User: The target is an ATP-binding protein from Actinomycetales, possibly one domain of it: MRAVSILMEAHMNIIIGVRGSARELAIDVDLDFDELSSRVEAAIRDGSVLDLVDSKKERYLIPANAIGYVQMSEQAERRVGFAIG

The starting minibinder is: SEAEALIKEADVKDEKDAKKTGKRFRKLVKELAKEDVSDKDLGKIARAGRALVESAKSDDLADKVAAALNRDMRLLAGKGPMILFAGPKASHNQ

Predicted complex (target, then binder):
Amino acid sequence: MRAVSILMEAHMNIIIGVRGSARELAIDVDLDFDELSSRVEAAIRDGSVLDLVDSKKERYLIPANAIGYVQMSEQAERRVGFAIG
Amino acid sequence: SEAEALIKEADVKDEKDAKKTGKRFRKLVKELAKEDVSDKDLGKIARAGRALVESAKSDDLADKVAAALNRDMRLLAGKGPMILFAGPKASHNQ
Repeated sequence: MRAVSILMEAHMNIIIGVRGSARELAIDVDLDFDELSSRVEAAIRDGSVLDLVDSKKERYLIPANAIGYVQMSEQAERRVGFAIG
Repeated sequence: SEAEALIKEADVKDEKDAKKTGKRFRKLVKELAKEDVSDKDLGKIARAGRALVESAKSDDLADKVAAALNRDMRLLAGKGPMILFAGPKASHNQ
């Protein structure tokens, strides 16, 4: 079943562990893995701001100094309205 | 679990501690790389690595720990999921 292909095109899950805190920020983005990982690696390396827009078009500006870690994984399912009923 | 033990025991005071805990962390990543990587297991590794970096007694040591952990995470390259750890000095730009 290719229903996953619609979800897989743009549904990466990011969990950001905030430095010095037990807080985690979970963001679903419409980026593929290579683009996302490249952006995260660059932000951490350069000490710049990680600028993400989630799948709901909410914008997150995450300063590198707030990042303890970034966990990236494929979202198994992030469809909306597909199984309403 | 070994990840939970690393979290509880994280206390990196010097390079000797970093080497010892780094070997334990690398084993966890190797085991994870043998199989399909679940989100639950990935989260355990993330928290273990975070605990190691945050327990380091100096920023220089924390940066070295984070760099070593990121090198170990390359064992997951091509498997989809990934974790990148940030040390205090690597995330600070002028």

Structures are modelled, and computation, not measurement, decides whether a change strengthens, weakens or maintains binding.

What does E54K/A86L do?

Expert: The variant is expected to be a much weaker binder. In the parent, binder Glu54 hydrogen-bonds to the target's Gly20 backbone, while binder Ala86 nestles against target Ile44 and Ile67 and makes backbone hydrogen bonds with Gly68 and Arg19. The variant has no reliable placement, and either replacement could be responsible.

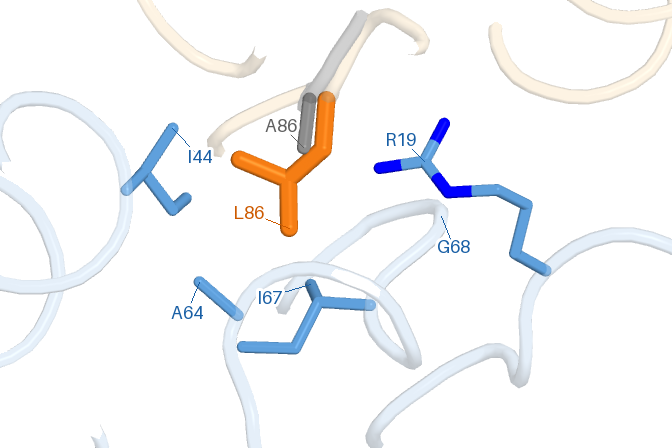
A86L overlaid on the parent's pose near Arg19, Ile44, Ile67 and Gly68, with the old side chain gray, the new one orange and target residues blue. The close-ups each come from a single predicted structure, whose polar contacts are dashed; a bond that most other predictions lack is treated as absent in the text.

User: What about L42N?

Expert: Expect a weaker binder. Leu42, in the binder's third helix, rests against target Gln71. Asparagine is shorter and polar, so it may cover that side chain poorly, and the docking becomes uncertain.

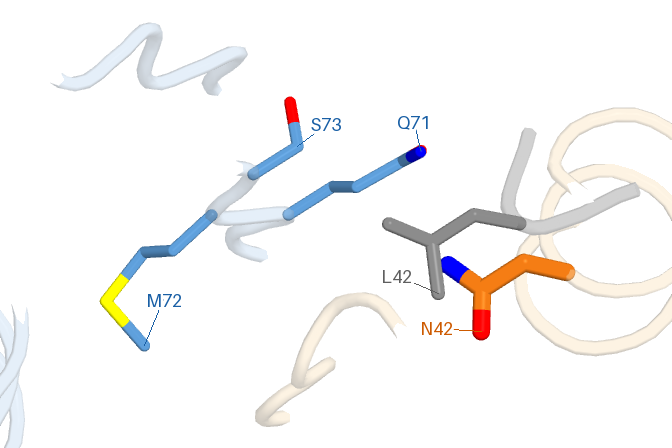
L42N beside target Gln71, Met72 and Ser73.

User: And A86V/S91K?

Expert: This pair is predicted to give a weaker binder, with no dependable pose. Valine may crowd the space binder Ala86 fills by target Ile44 and Ile67, but the lysine is also a suspect, replacing a loop serine that grazes target Ile44 and Gly47.

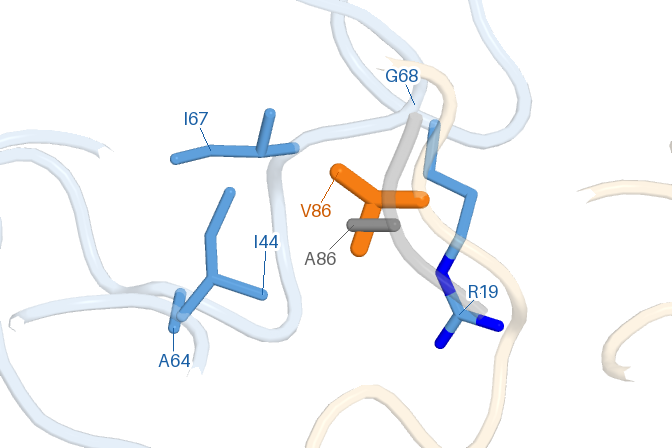
A86V near target Arg19, Ile44, Ile67 and Gly68.

User: How does A77E fare?

Expert: It is expected to be a stronger binder and becomes the parent. Neither alanine nor glutamate at this binder loop position touches the target consistently, so contacts do not explain the gain.

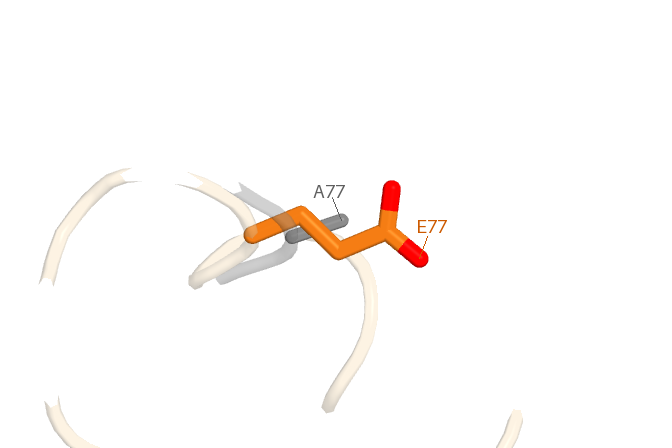
A77E, with no target residue close enough to draw.

User: What follows from G43Y?

Expert: A much weaker binder is expected. Binder Gly43 lies on the third helix, just brushing target Gln71. There is probably no room for an aromatic ring, and the model finds no convincing fit.

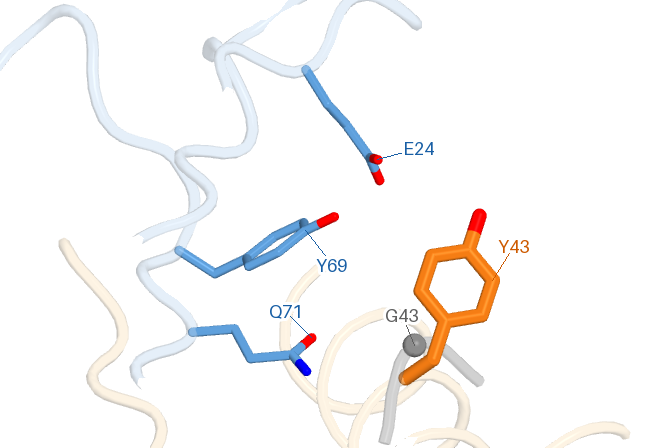
G43Y near target Glu24, Tyr69 and Gln71.

User: What does F85Q do?

Expert: The prediction is a much weaker binder, without a settled pose. Phe85, on the binder's strand, lies against target Tyr69. Glutamine gives up the broad nonpolar face that probably suits that ring.

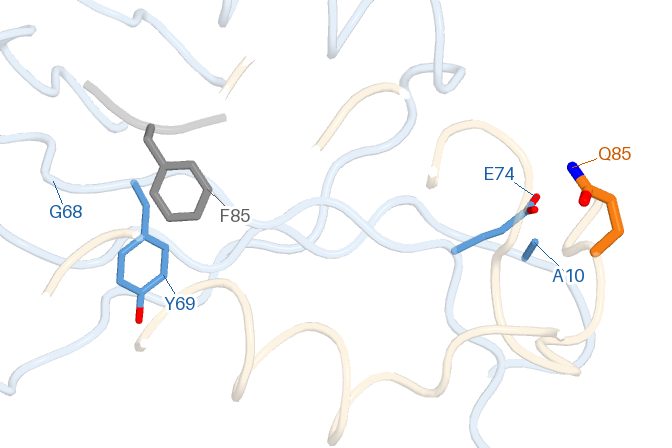
F85Q overlaid on the parent's pose near target Gly68 and Tyr69.

User: And G80V/Q94Y?

Expert: Together they are expected to make a much weaker binder, which cannot be placed reliably. Binder Gly80 skims target Phe33 and Met72, whereas the terminal Gln94 has no lasting contact. That makes the valine the likelier cause, though this step cannot separate them.

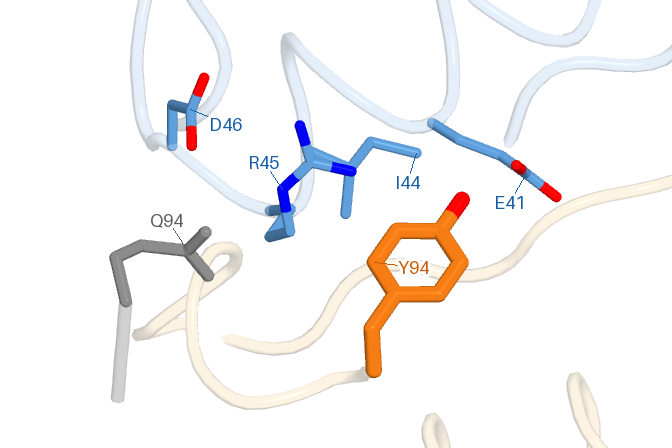
Q94Y overlaid on the parent's pose near target Glu41, Ile44, Arg45 and Asp46.

User: What about L42Q?

Expert: This should be a weaker binder, according to the prediction. Where leucine sat against target Gln71, glutamine only grazes it and Met72. Binder Ile83 also loses contact with target Tyr69, and binder Ala90 with target Ile44, suggesting that the loosening spreads.

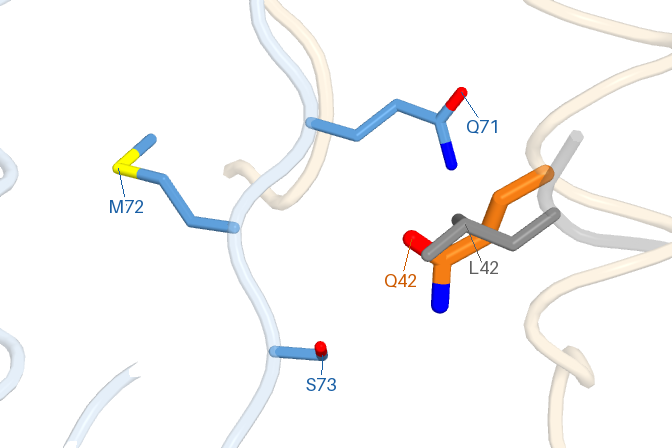
L42Q beside target Gln71, Met72 and Ser73.

User: How does I83L/S91V fare?

Expert: It is expected to be a much weaker binder, with uncertain docking. Binder Ile83 leans on target Tyr69 and Gln71, while binder Ser91 lightly meets the target from Ile44 to Gly47. Isoleucine's branching may suit the strand better than leucine's, but the valine could also be at fault.

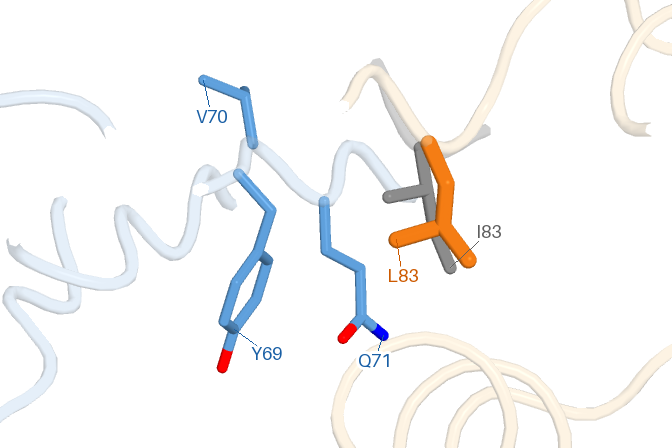
I83L near target Tyr69, Val70 and Gln71.

User: What happens with D39K/R47D?

Expert: A much weaker binder is predicted, and no clear pose emerges. In the parent, binder Asp39 hydrogen-bonds to target Gln75, and binder Arg47 lies near target Glu24 and Tyr69. Aspartate could repel Glu24 and lysine could disrupt the hydrogen bond, but their effects are not separated.

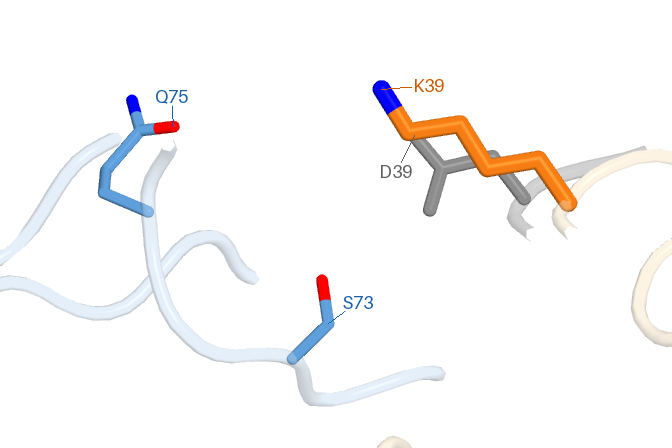
D39K near target Ser73 and Gln75.

User: And L42E?

Expert: The result is expected to be a weaker binder. Glutamate trades leucine's packing on target Gln71 for a hydrogen bond to it. Meanwhile, binder Ile83 loses target Tyr69, and binder Gly87 loses its backbone bond to target Arg19. All three polar replacements trail leucine, suggesting that nonpolar coverage matters more here than hydrogen bonding.

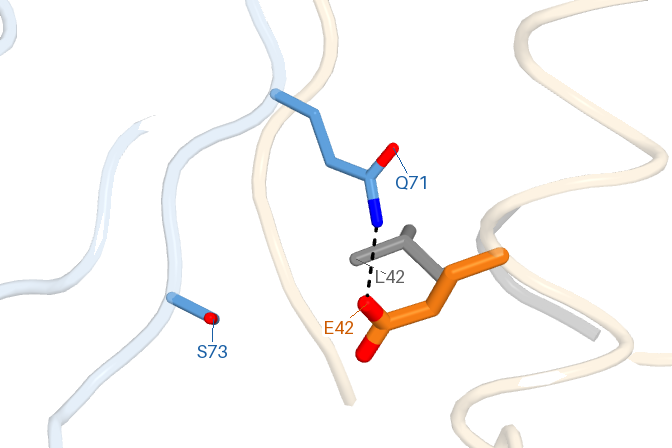
L42E beside target Gln71 and Ser73.

User: What does A86D do?

Expert: It is predicted to be a much weaker binder, lacking a reliable pose. Aspartate would push a charge against target Ile44 and Ile67, beside the binder's backbone pairing with target Gly68. Every variant enlarging Ala86 has fallen short, consistent with a tight nonpolar site, though only this one changes it alone.

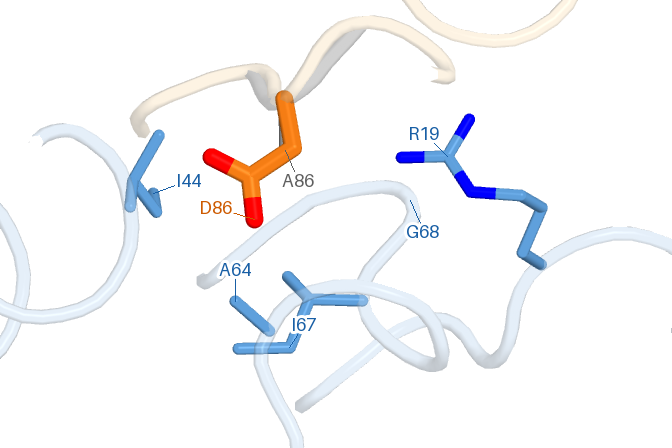
A86D overlaid on the parent's pose near target Arg19, Ile44, Ile67 and Gly68.

User: What about A46D?

Expert: Expect a much weaker binder. Binder Ala46 presses its methyl group against target Tyr69. Aspartate would probably be partly buried there, with the target's acidic Glu24 nearby, and the docking becomes doubtful.

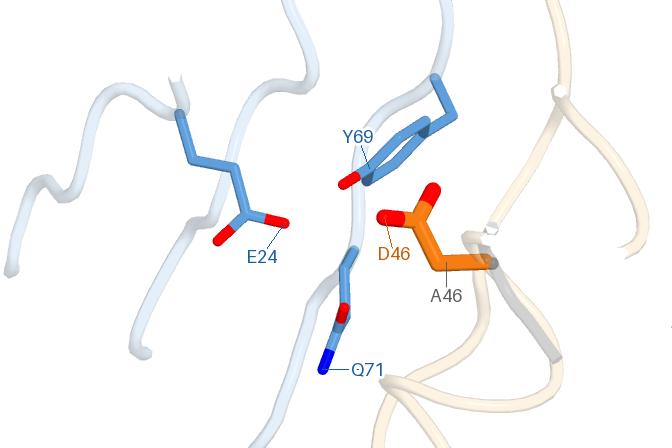
A46D overlaid on the parent's pose near target Glu24, Tyr69 and Gln71.

User: And G80T?

Expert: This replacement is expected to yield a much weaker binder, with no trustworthy placement. Binder Gly80 leads into the strand beside target Phe33 and Met72. Threonine, like valine earlier, branches close to the backbone, so the turn may need glycine's flexibility or small size.

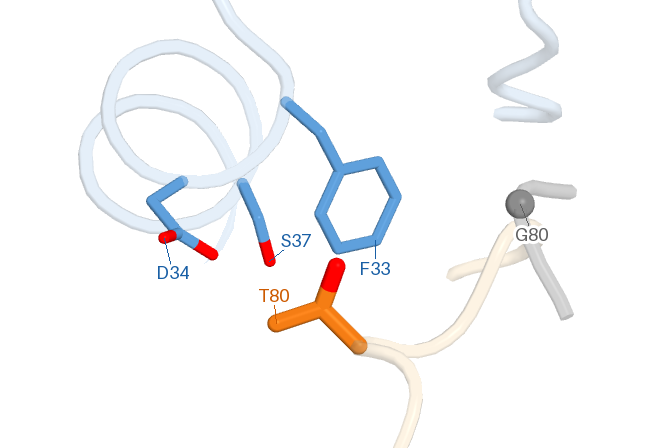
G80T overlaid on the parent's pose near target Phe33, Asp34 and Ser37.

User: How does L84F/F85W fare?

Expert: A weaker binder is expected. Binder residue 84 keeps its backbone bond to target Val70 and its contact with Glu41, but exchanges Val40 and Met72 for Ile44. Binder Trp85 still meets target Tyr69. Two enlarged neighbors may seat the strand less well, but neither is tested alone.

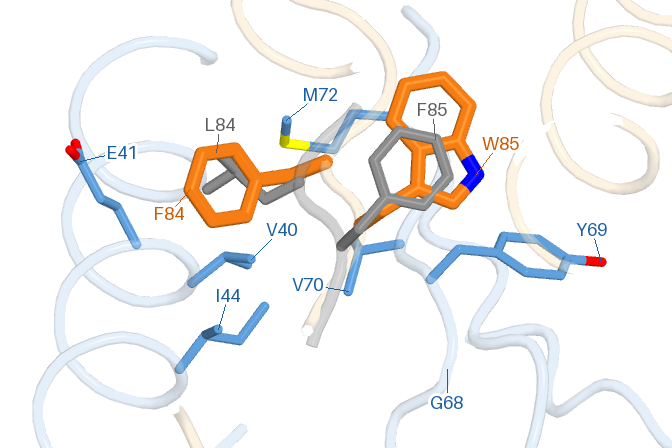
L84F/F85W near target Val40, Glu41, Ile44, Tyr69, Val70 and Met72.

User: What follows from R50K/L84F?

Expert: This is expected to be a much stronger binder, and both replacements enter the parent. Binder Lys50 keeps arginine's contact with target Tyr69 and its hydrogen bond to the Ser21 backbone, adding a bond to the Val18 backbone and contacts with Gly17 and Gly68. Binder Phe84 retains target Val40, Glu41, Met72 and the Val70 backbone bond, and reaches Ser37, although binder Met82 stops resting against target Met72.

Lysine's compact tip may fit the target's loop better, and the ring may fill more space beside its helix. Neither earns sole credit, and Phe84 also appeared in the previous step, so its effect may depend on its partners.

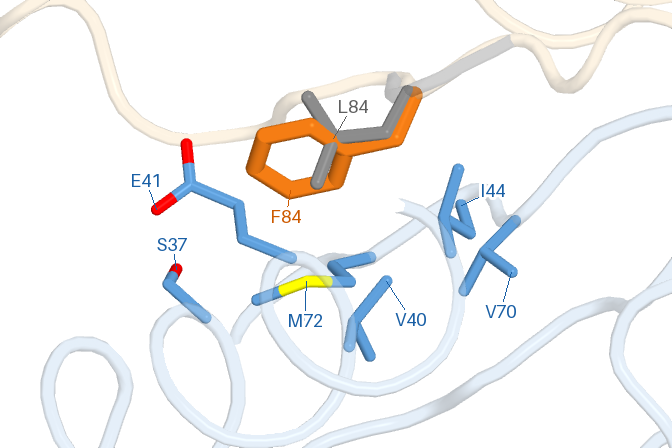
L84F among target Ser37, Val40, Glu41, Val70 and Met72.

User: What about I83R?

Expert: The prediction is a much weaker binder. Binder Ile83 lies against target Gln71, in the middle of the paired strand. Long, charged arginine probably fits poorly there, and no well-defined complex emerges.

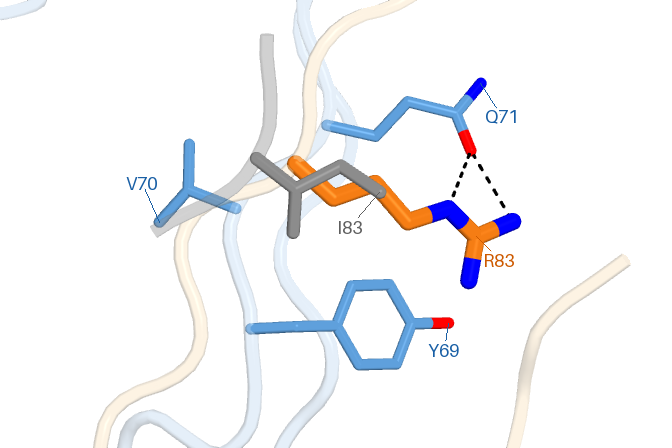
I83R near target Tyr69, Val70 and Gln71.

User: And P81A?

Expert: It is expected to be a stronger binder and is carried forward. Binder Pro81 only grazes target Met72 and Ser73, whereas alanine settles against Ser73. Binder Gly80 gains a backbone bond with target Glu74, and binder Asp39 gains hydrogen bonds with target Gln71 and Ser73. Removing proline's rigid ring plausibly lets the strand pairing extend.

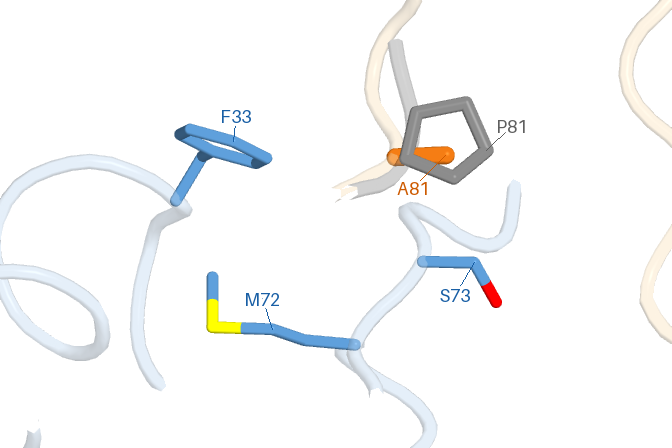
P81A near target Phe33, Met72 and Ser73.

User: Which design comes out best, and what does this target want?

Expert: The best carries R50K/A77E/P81A/L84F and is expected to be a much stronger binder than the start: SEAEALIKEADVKDEKDAKKTGKRFRKLVKELAKEDVSDKDLGKIARAGKALVESAKSDDLADKVAAALNRDMRLLEGKGAMIFFAGPKASHNQ

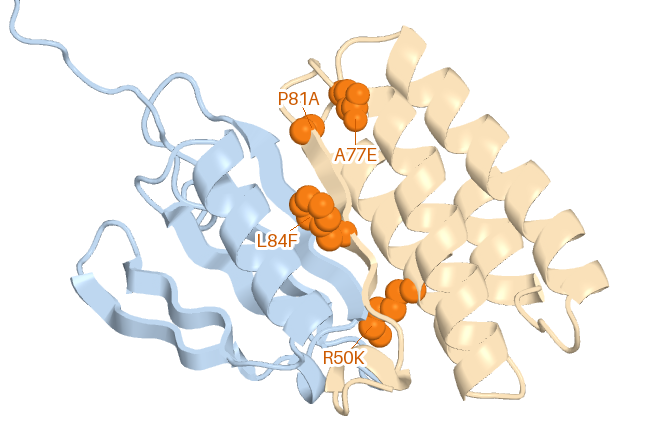
The final complex, with the target pale blue, the binder pale orange and the changed side chains as orange spheres.

The predictions favor a binder strand pairing with target Gly68, Val70 and Met72, entered through Gly80 and Ala81. Along it, Met82 meets target Phe33, branched Ile83 covers target Gln71, aromatic Phe85 meets target Tyr69, and small Ala86 fits by target Ile44 and Ile67. Phe84 lies against the target's helix and is favored in combination with Lys50.

On the binder's helix, they favor nonpolar Leu42 over target Gln71 and small residues at 43 and 46. Polar residues complete the interface: Lys50 and Glu54 bond to the backbone around target Val18 to Ser21, Arg47 forms a salt bridge with target Glu24, and Asp39 bonds to target Ser73. Binder Glu77 is favored without an evident contact.

They disfavor polar replacements at binder positions 42, 46, 83, 85 and 86, bulk at 43, branching at 80, proline at 81, and reversing the charges at 39 and 47 together.